Shaping a minibinder against a DUF2147 protein

We start with a 66-residue minibinder whose three helices meet the strands and loops of our target, a DUF2147 domain-containing protein from Fulvitalea axinellae.

Here is the target: MRNFLSVFFVLFASVSFAGNPKSKGIAGQWDIKGQNYTAIYQMDAYRGKYYGRLIEYTQAGKTIKGGKEDYFISDVQKSKGGGFIGKFYTPDGKEHKFTLTWKSDTELEAKIDIGGKISVEQWTKRK

And here is the starting design: NSSSSMSDEEAEKLLREVARHLIKKGLRTGELSGAIAFIFHFAAKLGVFTYEDVENIVKDVMKELA

Folding the sequences together gives this model.
Amino acid sequence: MRNFLSVFFVLFASVSFAGNPKSKGIAGQWDIKGQNYTAIYQMDAYRGKYYGRLIEYTQAGKTIKGGKEDYFISDVQKSKGGGFIGKFYTPDGKEHKFTLTWKSDTELEAKIDIGGKISVEQWTKRK
Amino acid sequence: NSSSSMSDEEAEKLLREVARHLIKKGLRTGELSGAIAFIFHFAAKLGVFTYEDVENIVKDVMKELA
Repeated sequence: MRNFLSVFFVLFASVSFAGNPKSKGIAGQWDIKGQNYTAIYQMDAYRGKYYGRLIEYTQAGKTIKGGKEDYFISDVQKSKGGGFIGKFYTPDGKEHKFTLTWKSDTELEAKIDIGGKISVEQWTKRK
Repeated sequence: NSSSSMSDEEAEKLLREVARHLIKKGLRTGELSGAIAFIFHFAAKLGVFTYEDVENIVKDVMKELA
């Protein structure tokens, strides 16, 4: 059974380039709005791909901090449509399709397919 | 088309399986708080659980594993 610690090796420094306005990278922190929850994700760049971990999760007025280096999104890379495609892992070792589509310069829409159930999130870049 | 998507019962079974794995790991590693955060976050993506539903599932699984 694979677990989230197996994708933990992505500790490289970000390859973001200051002063490169043509780059549309997704590294950094994002405010997440789901159906009845919010969260903060950290997206880290590593070897041409992005990996995401949960910083915190809030629902019903209660906030829970994510675990140290609890990466649950992996292998996110550009797709032909100008957005991104990647993987969302569950502890049972299964991979689930994950896509990001630009809605503006600072907003993405995420779609996560879990066994045919589509979860939608709105991601807003944190400053 | 309910036959092509996960039913509420299937979603609960999956959530309980995920919770068992995460809670076992959290108890072993001493990082239970992070495991619980993931369980709630994952359950929210499935979209069929209230916060109370997830609390009850977590309590059930913790009782099973204790």

Helix 2 supplies most of the contacts, lying across the target's Y37, Y41, Y57, I64, F72, F88 and I114. Helix 1 rests against the target loop around P91, and helix 3 reaches target Q59 and K62. All the structures and binding outcomes we discuss are computed, not measured.

Our first round is K45L, in helix 2, and predicted binding is far better than at the start. The lysine forms a salt bridge with target E121 and a hydrogen bond with Y41. Leucine gives up both but stays against target F88 and I114, while binder H41 picks up a hydrogen bond to E121. This greasy patch seems to prefer a hydrocarbon to a charge. The variant becomes our running best.

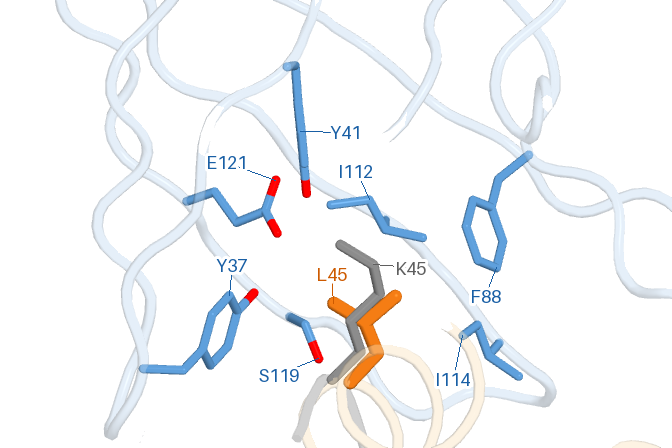
K45L, with the old side chain gray, the new one orange, and target residues including F88, I114 and E121 blue. Each close-up shows one of several predicted models, with close polar atoms joined by dashes; the text goes by what most predictions agree on, which may be fewer bonds.

Next comes Y51F, in helix 3, a mutation predicted to be affinity-neutral. Either ring lies against target Q59, A60 and K62, so the hydroxyl appears to add little. We keep tyrosine.

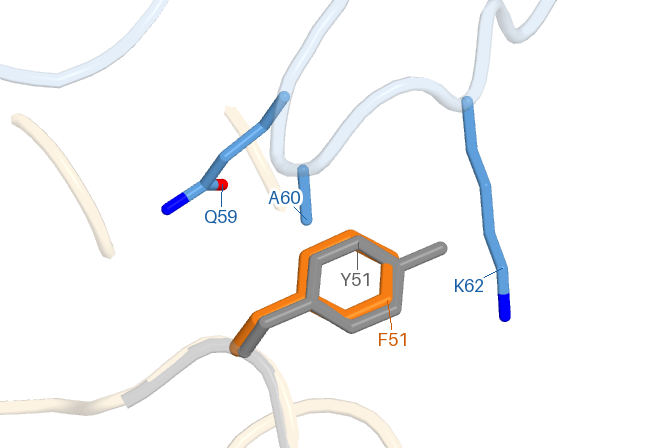
Y51F beside target Q59, A60 and K62.

Now take I36R and A37Y together, in helix 2: this binder is predicted to bind far more loosely. Both original residues touch target I64, but the variant cannot be placed reliably on the target. Crowding is plausible, though we cannot blame either mutation alone. We keep neither.

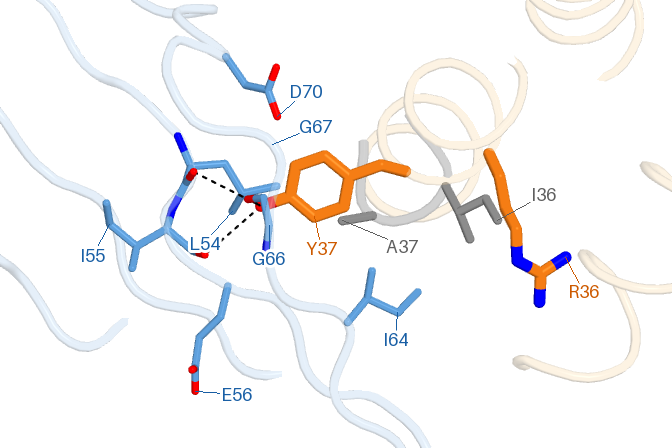
I36R and A37Y, with target residues including L54, I64 and D70.

With H21I, in helix 1, the modelled complex forms more favorably than with the running best. Histidine touches target P91, whereas isoleucine touches both P91 and D92, perhaps because a nonpolar chain fits this loop more snugly. We carry H21I forward.

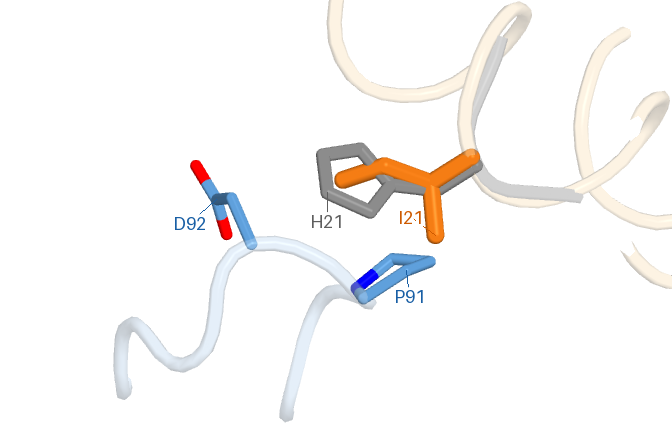
H21I beside target P91 and D92.

If you make E17R, a turn earlier in that helix, predicted binding stays put. Glutamate sits near the like charge of target D92, and arginine turns that into a salt bridge. Surrounding water may blunt the benefit. The running best is unchanged.

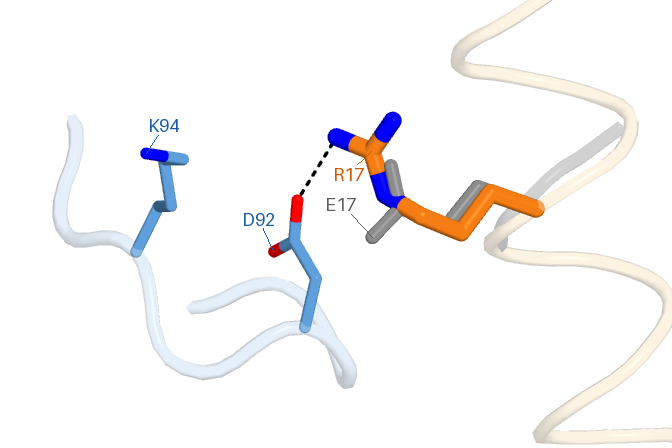
E17R near target D92 and K94.

Back in helix 2, A44F is computed to be far worse than the running best. Alanine touches target Y37, and phenylalanine reaches Y57 and Q59 as well. But the binder's S33, I36 and F40 lose interactions with target K65, I64 and Y57, respectively. The ring probably levers the helix out of position, so alanine stays.

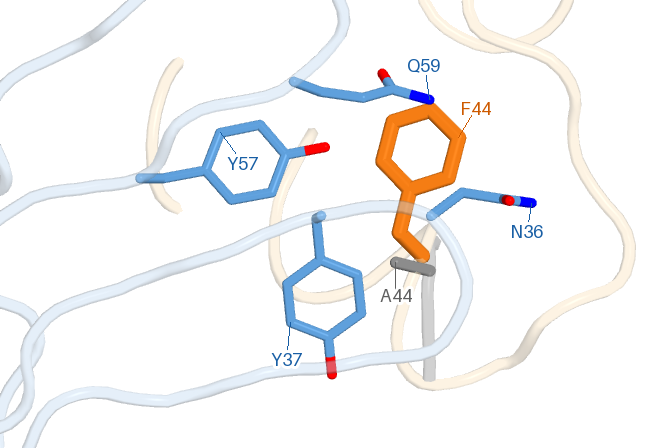
A44F among target N36, Y37, Y57 and Q59.

A37T, on the same helix, is predicted to reduce affinity sharply. Threonine still touches target I64, but new backbone hydrogen bonds appear at binder L46, G47 and F49, while binder M6 loses its hold on target I114, G115 and K117. Even a small branched side chain seems enough to shift the whole binder. We leave it behind.

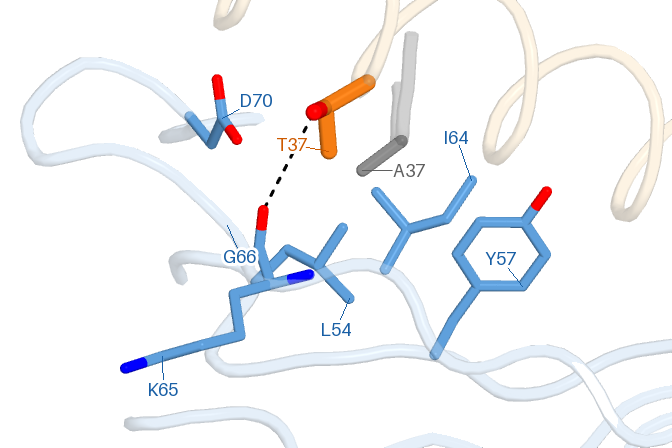
A37T with target residues including L54, Y57 and I64.

As for L45A, the binder is expected to hold the target far more loosely. Leucine nestles against target F88, I114 and S119, whereas alanine only grazes the last two. So removing the original lysine's charge is apparently not enough: the site also wants nonpolar bulk. Leucine stays.

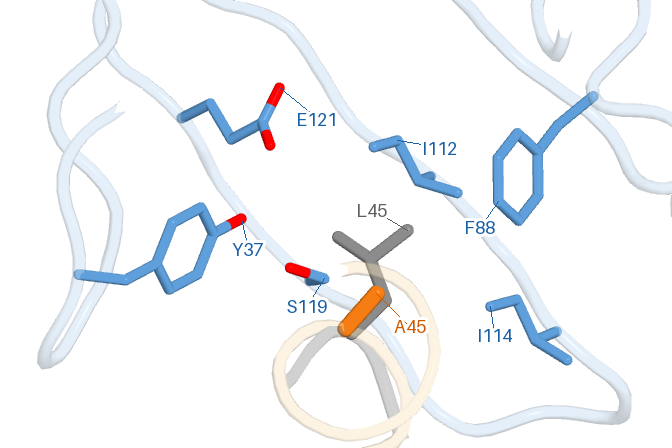
L45A with target residues including F88, I114 and S119.

The H41I variant, in the middle of helix 2, is predicted to associate about as well as the running best. It loses histidine's hydrogen bonds to target Y41 and E121, keeps contact with Y37 and Y57, and adds L54. Nonpolar contact may offset the lost bonds. We retain histidine.

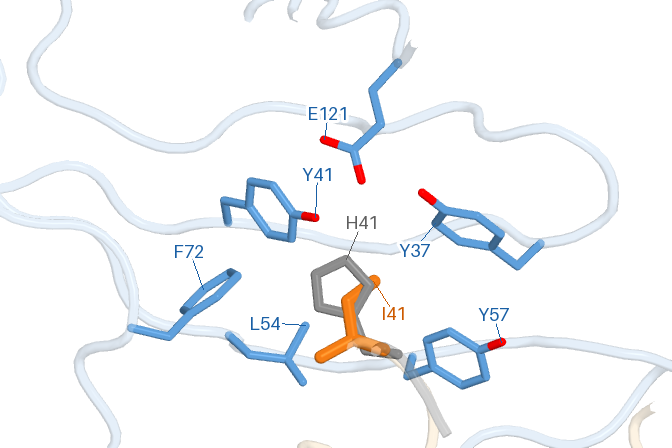
H41I among target Y37, Y41, L54, Y57, F72 and E121.

If you combine M6F, in the opening loop, with G34Q, in helix 2, predicted binding drops steeply. Methionine lies along target I114, G115 and K117, with backbone hydrogen bonds to the last two, while phenylalanine merely brushes that stretch. Glutamine presses on target G67 and D70, where glycine hardly makes contact. Either mutation could be responsible, and both are dropped.

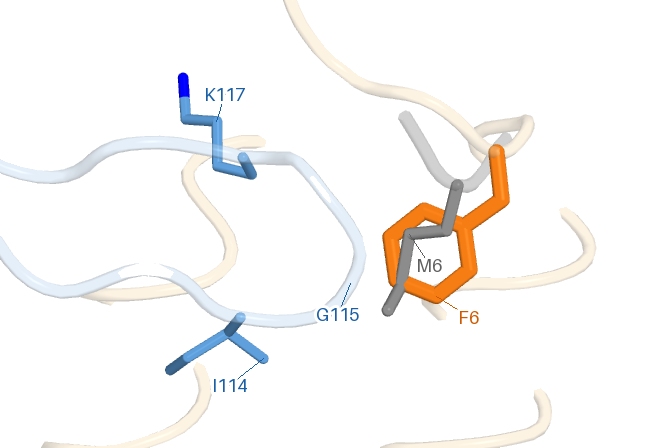
M6F near target I114, G115 and K117.

The next round pairs E17R with F42L, in helix 2, and the prediction is better than for the running best. Arginine again bridges to target D92. Leucine keeps phenylalanine's contacts with target F88 and T90 but loses I114. Since E17R alone makes little difference, the gain presumably involves F42L, alone or with the arginine, though the contacts don't show why. Both go forward.

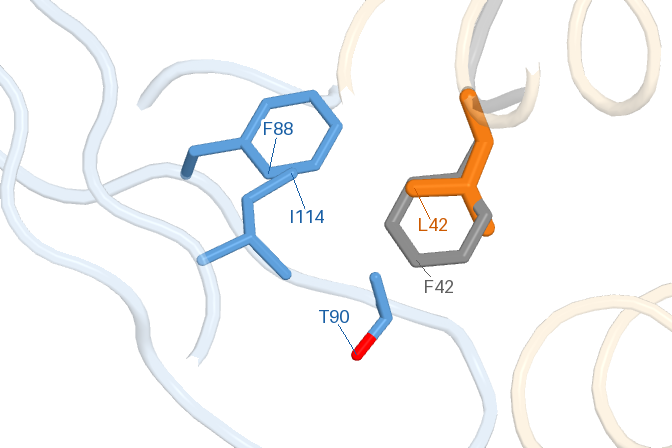
F42L beside target F88, T90 and I114.

Y51F returns on this new background, and its computed effect on affinity is neutral. The contacts with target Q59, A60 and K62 persist without the hydroxyl, and again we keep tyrosine.

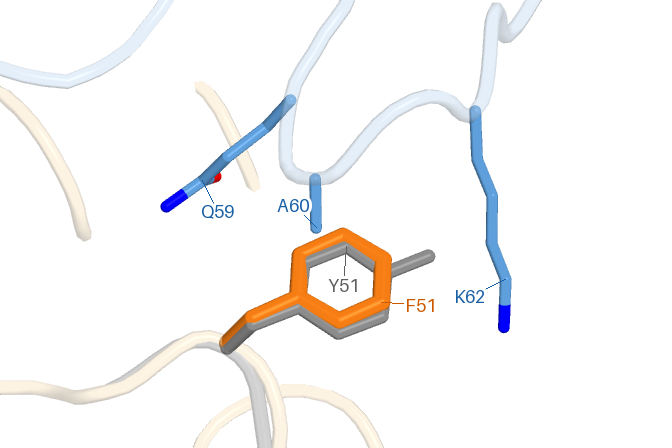
Y51F with target Q59, A60 and K62.

What about I21M? It is predicted to bind much like the running best. Methionine covers target P91 and D92 as isoleucine does, which suggests that either nonpolar shape will serve. Isoleucine remains.

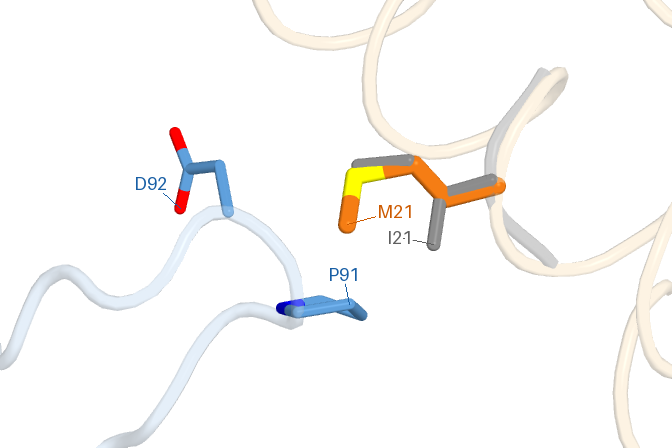
I21M beside target P91 and D92.

With M6E, modelled association is less favorable than for the running best. Methionine rests on target K117 and makes backbone hydrogen bonds with G115 and K117. Glutamate finds no lasting contact, despite that lysine's opposite charge, and binder S5 loses touch with target G116. Methionine may help pin the binder's loop in place, and we keep it.

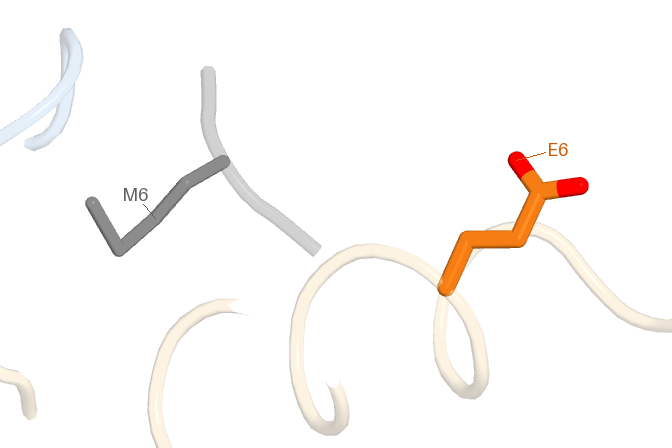
M6E, with the old binder laid onto the new pose and no target residue close enough to draw.

Make L46M, near the end of helix 2, and predicted binding holds steady. Both side chains touch target I114. Binder V48 gains contact with target K117 while binder L45 loses contact with target S119, possibly an even trade. Leucine stays.

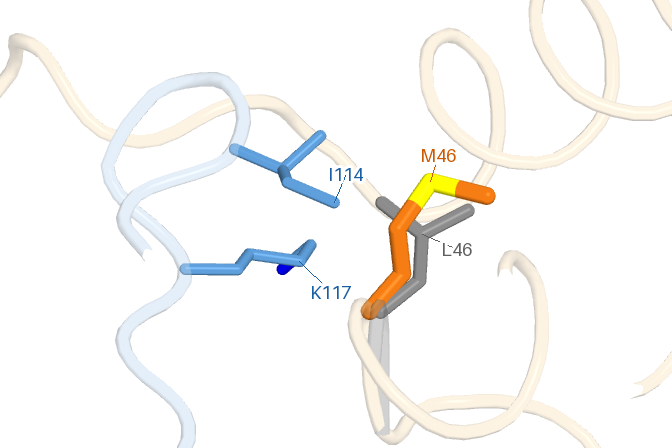
L46M beside target I114 and K117.

R17Y comes out about equivalent to the running best in the prediction. Tyrosine still leans on target D92 but has no salt bridge, another sign that this charge pair matters little. We stay with arginine.

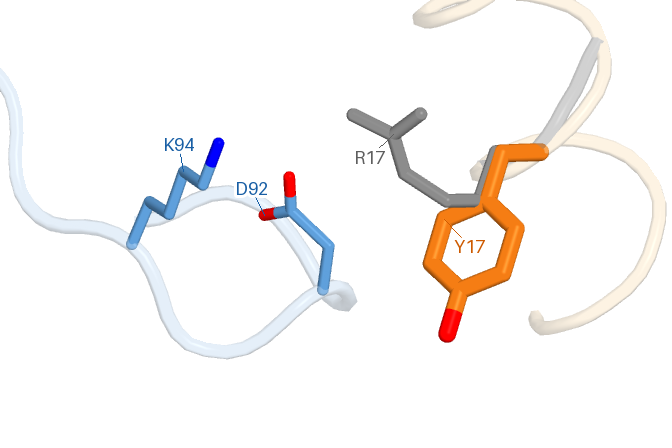
R17Y near target D92 and K94.

F40H, in helix 2, is predicted to enhance affinity. Histidine keeps phenylalanine's contacts with target Y57 and I64, although a backbone hydrogen bond to Y57 goes. Elsewhere, binder G34 gains a backbone hydrogen bond with target K65, and binder L22 and A44 reach target F72 and Y57, while binder H41 and L42 lose target F72 and F88. The smaller ring may let the helices settle differently. We carry it forward.

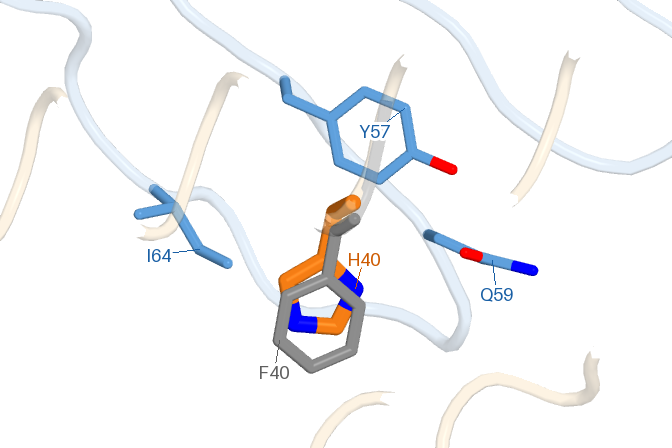
F40H beside target Y57, Q59 and I64.

That leaves our overall best, carrying E17R, H21I, F40H, F42L and K45L, and predicted to bind far better than the starting design, with a confidently modelled interface.

Its sequence is: NSSSSMSDEEAEKLLRRVARILIKKGLRTGELSGAIAFIHHLAALLGVFTYEDVENIVKDVMKELA

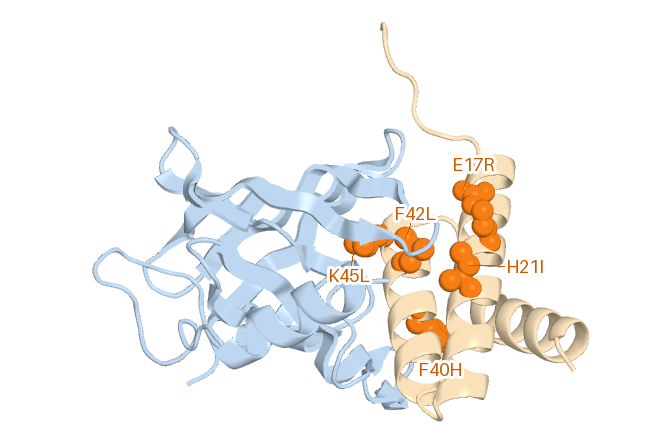
The whole final complex, with the target pale blue, the binder pale orange, and side chains that differ from the start as orange spheres.

So what does this target want from a binder? The predictions favor a closely seated helix 2, above all with a substantial nonpolar side chain, leucine, at binder position 45 against target F88 and I114. They favor histidine over phenylalanine at 40, and leucine at 42, at least alongside arginine at 17. Beyond that helix, they favor isoleucine or methionine at 21 against target P91, and methionine at 6 beside target G115 and K117.

Binder positions 17, 41, 46 and 51 tolerate the alternatives tried. What the predictions discourage is enlarging the alanines at 37 and 44, putting lysine or alanine at 45, or putting glutamate at 6. On this surface, they seem to reward a good fit more than an added salt bridge.